# Nanobody edits against the KH-like domain of Der

The target is the KH-like domain of the GTPase Der from Haemophilus influenzae.

Target sequence: QKMTTSLLTRILQMATDEHQPPMIGGRRIKLKYAHPGGYNPPIIVVHGNQMDKLPDSYKRYLSNYYRKSLKIIGSPIRLLFQEGS

Starting nanobody, numbered sequentially along the chain: QVQLVESGGGLVQAGGSLRLSCAASGFTSSIDLMAWFRRAPGKEREFVAAIIPIANITYYADSVKGRFTISRDHAKNTVSLQMNSLRPEDTAVYYCAATRGDDKYINSPSSYDYWGQGTRVTVSA

Structure prediction before any mutation:
């Protein structure tokens, strides 16, 4: 279960396809890609536009989605959000 | 318990360089994210640079890319900001910040739990 940019980005795309991020000011928040930021604990860095407007409920949705997809049991993961590409 | 202590500020001419340091102490668990922010007089805190120490992954504000370098010292839990090609617009109090939290926005001051007292950088024309 190695975390790679390609895997984390594929999971991100699946999560956004299942439940799209909200629109803010007529523009949908765009989640572009994700990469690993560390492994103990697992750190996942998500890049996108308007990241400062992402609701806490959506951040929890992503965290749960990643946990299930990566089959992480009994340990925390960390999500970090970075503006831009 | 985490304490952050900045050093290295001062007065420098435009085009010059300064190196800021931030020493973290009193930690009981790993720090996931460390950053530099700055505040110019009359303005709000502005993101400068951040590092994920365990992976040595770095991020920069567009205004400082190519001029500033954030790095870590493995031995002392110290993070440094090398500031080259300084401009008068870089004049500000520079703050070191850190967090162990989850669901943090790297560029947002509100994401950081621990803050240093700040070190003043003045860049003269």
């Amino acid at each position: 279960q190695k975390m790679t940019t390609s895997l984390l980005t594929r999971i991100l795309q699946m999560a956004t396809d299942e439940h799209q991020p909200p629109m803010i000011g007529g523009r949908r928040i765009k989640l572009k890609y994700a990469h690993p930021g560390g492994y103990n604990p697992p750190i996942i860095v998500v890049h996108g536009n308007q990241m400062d407007k992402l609701p806490d409920s959506y951040k929890r949705y992503l965290s749960n989605y990643y946990r299930k997809s990566l089959k992480i049991i009994g340990s925390p993961i960390r999500l970090l959000f970075q503006e831009g590409s | 318990q985490v304490q952050l202590v900045e050093s290295g500020g001062g007065l420098v001419q435009a085009g010059g360089s300064l190196r800021l340091s931030c020493a973290a102490s009193g930690f009981t668990s790993s720090i996931d994210l460390m950053a530099w922010f700055r505040r110019a007089p009359g303005k709000e805190r502005e993101f400068v640079a951040a590092i994920i120490p365990i992976a040595n992954i770095t991020y920069y504000a567009d205004s400082v890319k190519g001029r500033f370098t954030i790095s870590r010292d493995h031995a002392k839990n110290t993070v440094s900001l090398q500031m080259n090609s300084l401009r008068p617009e870089d004049t500000a109090v520079y703050y070191c910040a850190a967090t162990r939290g989850d669901d943090k926005y790297i560029n947002s001051p509100s994401s950081y739990d621990y803050w240093g007292q700040g070190t003043r950088v003045t860049v003269s024309a």

Every structure here, and every gain, loss or tie in binding, is computed rather than measured.

## D103V

Does D103V, in the binder's CDR3, improve, impair or maintain binding? It is predicted to impair it. Valine replaces a negative charge with a branched hydrocarbon, but neither design can be placed reliably on the target, so contacts cannot explain the drop. The starting nanobody remains the reference, the best design so far.

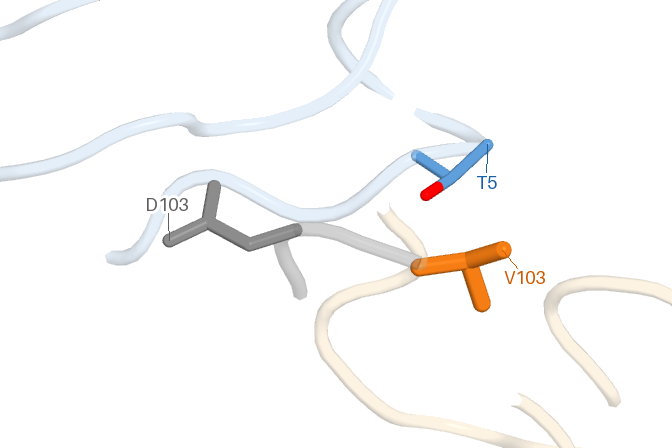
D103V near target T5, with the old binder laid onto the new pose, the old side chain gray, the new one orange and the target blue. Each close-up shows one of several predicted models, with close polar atoms joined by dashes; some don't hold up in repeat predictions, and the text doesn't count them.

## D102G

Which way does binding move with D102G? Upward, in the prediction. The binder now has a defined pose, with this CDR3 glycine just brushing target R78 and L79. Since it touches so little, the benefit may come from removing the aspartate or letting the loop bend more freely. This mutant becomes the reference.

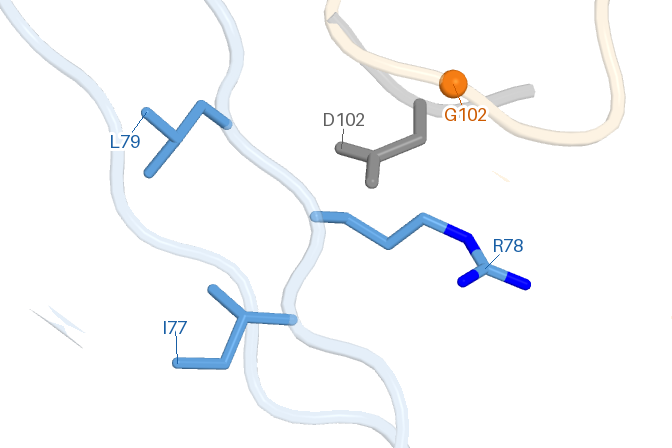
D102G beside target I77, R78 and L79.

## Y59L

What's the verdict on Y59L? Unfavourable, with weaker predicted binding. In the reference, this CDR2 tyrosine hydrogen-bonds to target H35 and rests against Q82. Leucine has neither hydroxyl nor ring, which may be why the mutant's placement becomes uncertain. Tyrosine stays.

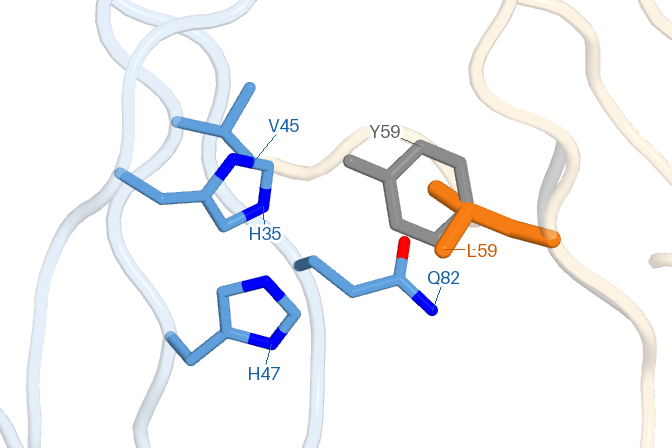
Y59L laid onto the earlier pose, with target H35, V45, H47 and Q82.

## L33M

Say we put L33M into CDR1: gain, loss or no real change? A large predicted loss. The leucine sits against target L80, whereas the mutant finds no dependable pose. Methionine is also hydrophobic, so leucine's shorter, branched shape probably matters. The edit is dropped.

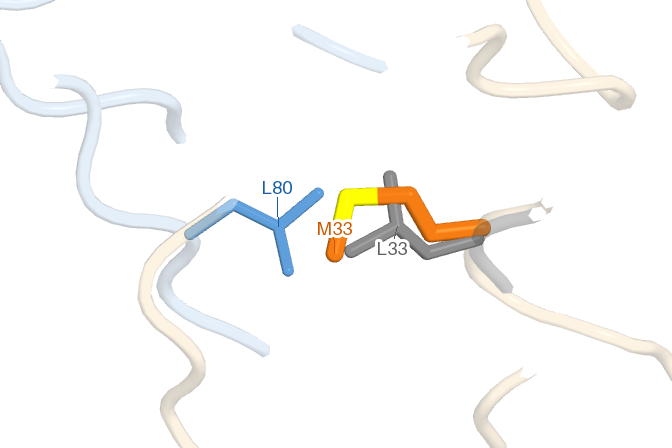
L33M beside target L80.

## Y105H/I106Q

Does Y105H/I106Q hold the target more firmly than the reference does? No, it is predicted to hold far less firmly. Binder Y105 lies against target M51, D52, F81 and E83. Binder I106 contacts target L80, F81 and Q82, and its backbone hydrogen-bonds to that of F81.

The mutant has no reliable placement. Polar glutamine may suit the hydrophobic patch poorly, but the two CDR3 edits cannot be judged separately. Neither is kept.

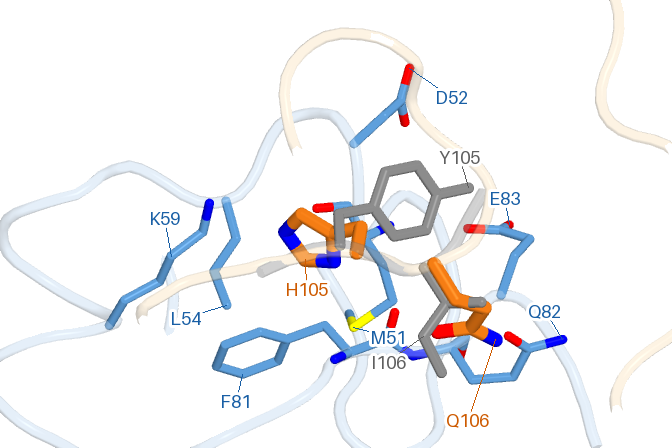
Y105H/I106Q laid onto the earlier pose, with target residues including M51, D52, F81, Q82 and E83.

## N107Y

Would you expect N107Y to improve, impair or maintain binding? It is predicted to impair it severely. This CDR3 asparagine hydrogen-bonds to the backbone of target E83, and with tyrosine the pose is no longer well defined. A rigid ring may not fit where the small amide does. The reference stands.

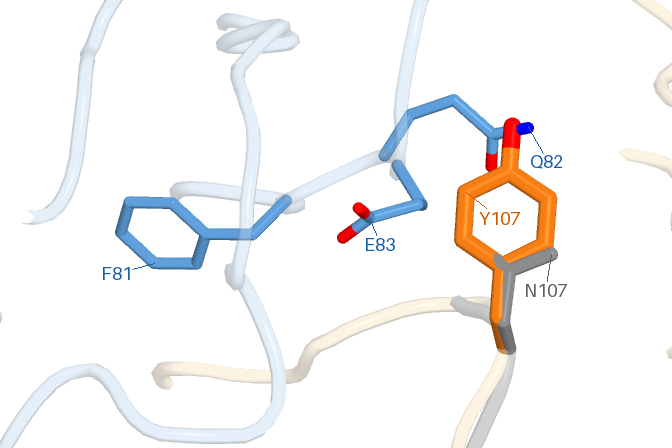
N107Y laid onto the earlier pose, with target F81, Q82 and E83.

## Y105N

In which direction does Y105N move binding? Predicted binding goes up. The tyrosine's packing against target M51, D52, F81 and E83 gives way to hydrogen bonds with target K59 and the backbone of M51. A compact amide, able to donate and accept such bonds, seems to suit this largely polar spot. The edit is carried forward.

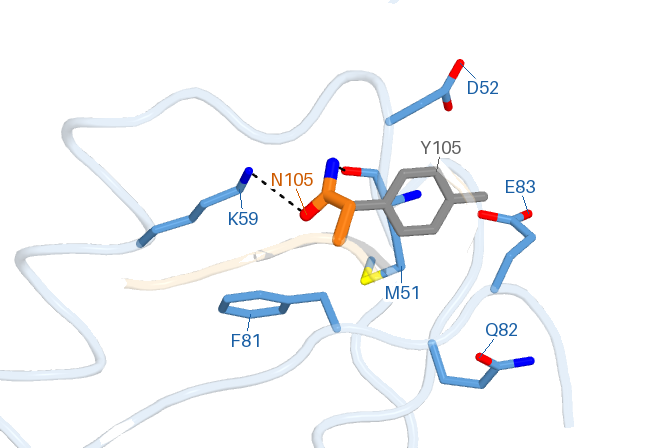
Y105N among target M51, D52, K59, F81, Q82 and E83.

## D32S/G101R

What's the verdict on D32S/G101R? Neutral, with predicted binding about unchanged. In CDR1, D32 lies against target R78 and forms a salt bridge with it, while serine offers a hydrogen bond instead. In CDR3, G101 grazes target R78, and the arginine only grazes L80.

Elsewhere, binder S30 gains hydrogen bonds to target R78 and binder I54 meets target I43, but binder D103 loses contacts with target L79, as does binder K104 with target L80. These shifts may cancel out. The reference is unchanged.

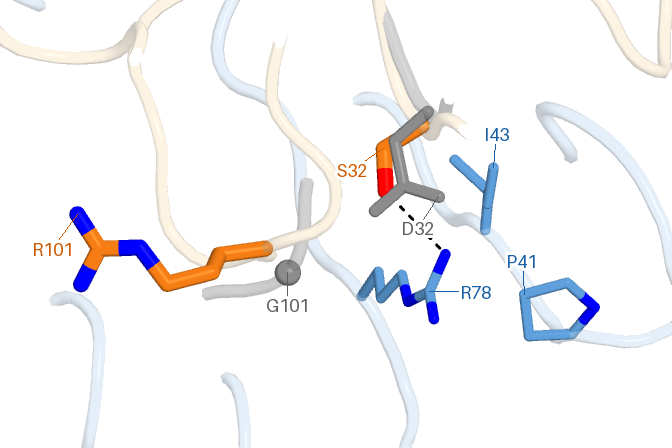
D32S/G101R with target P41, I43 and R78.

## A55S

Suppose the binder carries A55S: gain, loss or no real change? A predicted gain. The CDR2 alanine hardly reaches target G37 and G38, whereas serine hydrogen-bonds to the backbone of G37. Glycine leaves its backbone accessible to a small hydroxyl, and the new bond apparently outweighs the lost packing of binder K104 against target L80. This mutant is the new reference.

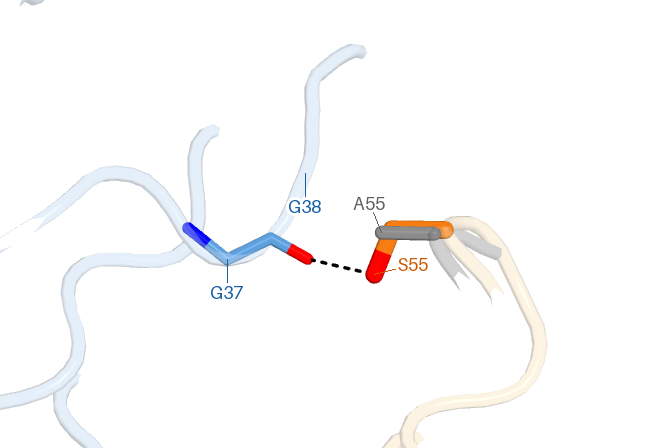
A55S beside target G37 and G38.

## D103W

Do you think D103W leaves the target more firmly bound? No, about as firmly, by prediction. The aspartate leans on target K59 and hydrogen-bonds to the backbone of L79, partly through its own backbone. Tryptophan spreads across target K59, R60, S63 and L79 without those bonds, and binder K104 regains target L80. Broader packing seems only to repay the lost bonding, and the edit is not kept.

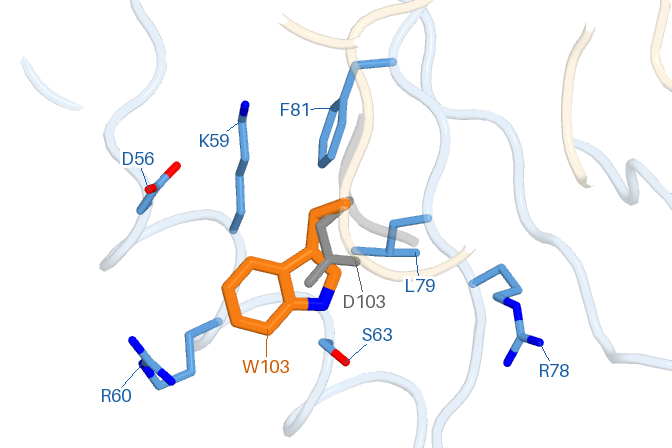
D103W with target residues including K59, R60, S63 and L79.

## I57V/Y59D

Will I57V/Y59D improve, impair or maintain binding? It is expected to impair it greatly. In the reference's CDR2, I57 covers target H35 and G37, while Y59 engages target H35 and Q82. The mutant sits differently, its valine against target T9 and its aspartate forming a salt bridge with target K32 and a hydrogen bond with S85.

The new contacts presumably fail to replace the original fit, though neither edit can be blamed alone. Both are discarded.

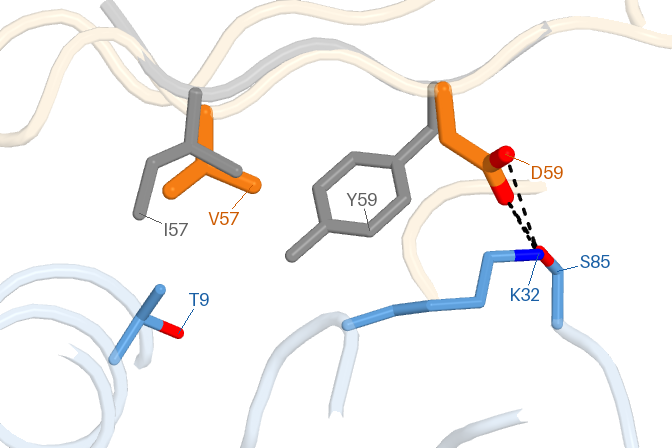
I57V/Y59D with target T9, K32 and S85, the old binder laid onto the new pose.

## I54Y

Where does binding go with I54Y? Sharply downward, in the prediction. This CDR2 isoleucine nestles against target G38 and I43. Tyrosine keeps I43 but touches P41 in place of G38, suggesting that the longer ring cannot settle as closely onto the strand. Isoleucine is retained.

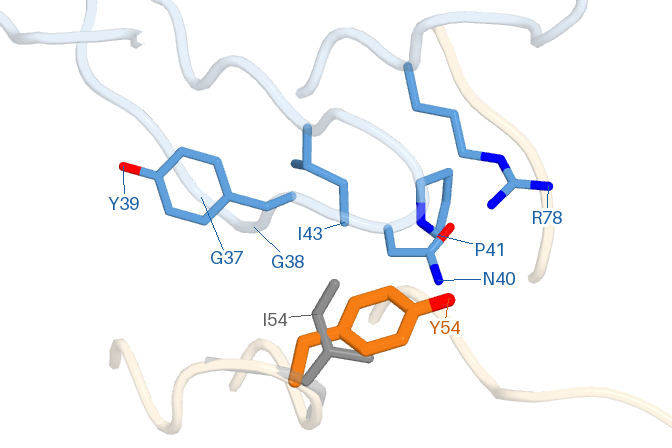
I54Y with target residues including G38, P41 and I43.

## Y59V

How would you judge Y59V? Unfavourable, as modelled binding weakens. Valine still touches target Q82 but cannot hydrogen-bond to H35. Binder D103 also loses its contact with target K59, and binder N107 its bond to target Q82, although binder K104 regains target L80. As with leucine, hydrophobicity alone seems a poor substitute for tyrosine's reach and hydroxyl. The reference holds.

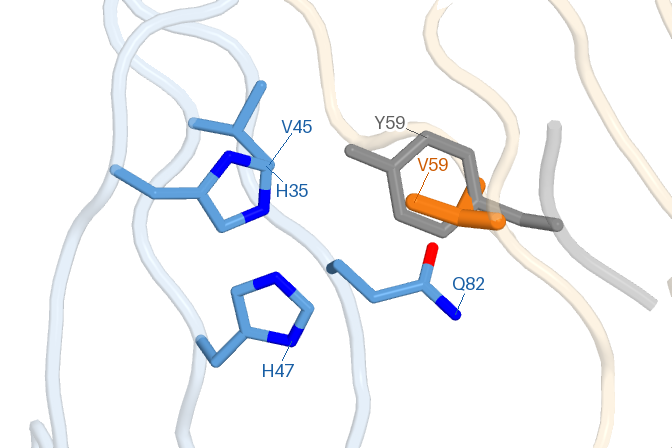
Y59V with target H35, V45, H47 and Q82.

## K104G

Say we make K104G in CDR3: gain, loss or no real change? A predicted loss. Lysine and glycine both form backbone hydrogen bonds with target L79 and F81. Meanwhile, binder D103 loses target K59 and binder Y59 picks up target V45. The contacts give no clear cause, though glycine may loosen a segment that pairs with the target's strand. Lysine stays.

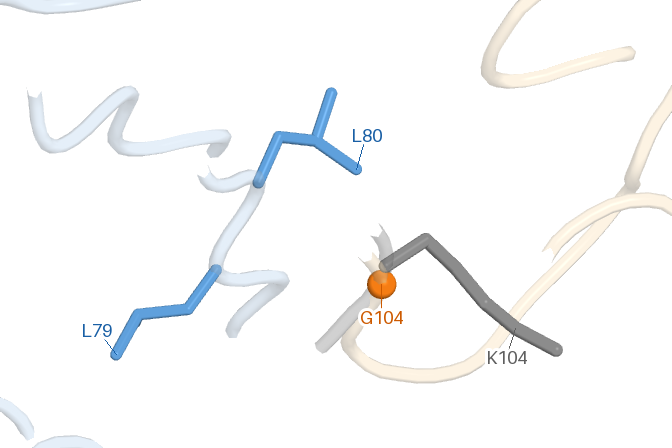
K104G beside target L79 and L80.

## T99I/D103N

Is the target held more firmly with T99I/D103N? Yes, more firmly, according to the prediction. At CDR3 position 99, neither residue makes lasting contact with the target. At 103, asparagine keeps the packing against target K59 and the backbone pairing with L79, but loses aspartate's additional bond to that backbone. Binder Y59 gains contact with target V45.

These small shifts do not readily explain the gain. Either edit might help shape the loop, and neither is tested alone. Both enter the reference.

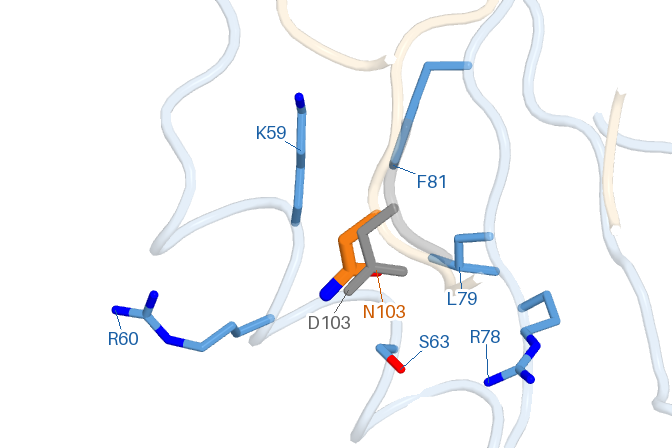
D103N with target K59, R60, S63, R78, L79 and F81.

## N107R

What is your estimate for N107R: improved, impaired or maintained? Predicted binding is roughly maintained. The asparagine hydrogen-bonds to target Q82 and the backbone of E83. Arginine bonds to Q82 and lies along it, but the E83 bond disappears, as does the contact of binder Y59 with target V45. A flexible polar chain seems to be accommodated where tyrosine is not. The reference keeps asparagine.

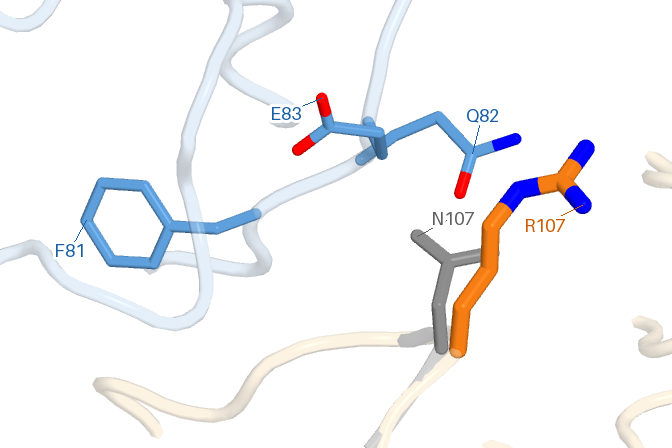
N107R with target F81, Q82 and E83.

## The resulting design and what the target wants

The best design overall carries A55S/T99I/D102G/D103N/Y105N. It is predicted to bind far better than the start, with a confidently modelled interface.

Final sequence: QVQLVESGGGLVQAGGSLRLSCAASGFTSSIDLMAWFRRAPGKEREFVAAIIPISNITYYADSVKGRFTISRDHAKNTVSLQMNSLRPEDTAVYYCAAIRGGNKNINSPSSYDYWGQGTRVTVSA

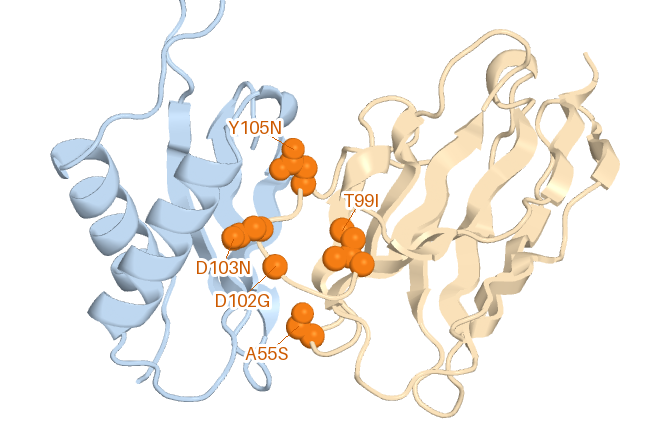
The whole final complex, with the target pale blue, the binder pale orange and the side chains that differ from the start as orange spheres.

So what does this target want? The predictions favour a CDR3 whose backbone at 103, 104 and 106 pairs with target L79 and F81, with binder I106 covering target L80 and F81. They prefer glycine to aspartate at binder position 102, a small amide at 105 and a hydrogen-bonding asparagine or arginine at 107. Binder I99 and N103 are supported only as a pair.

In CDR1 and CDR2, the favoured designs pack with branched hydrophobic residues: binder L33 against target L80, and binder I52, I54 and I57 over the surface around target G37 and I43. Hydroxyls at binder S55 and Y59 reach the target's G37 backbone and H35, respectively. Binder D32 pairs with target R78, though that salt bridge appears replaceable.

The predictions argue against methionine at binder position 33, tyrosine at 54 or 107, valine at 103, glycine at 104 and aliphatic replacements for Y59, as well as the pairs Y105H/I106Q and I57V/Y59D. On the whole, they favour close-fitting hydrophobic groups and well-placed hydrogen bonds over added bulk.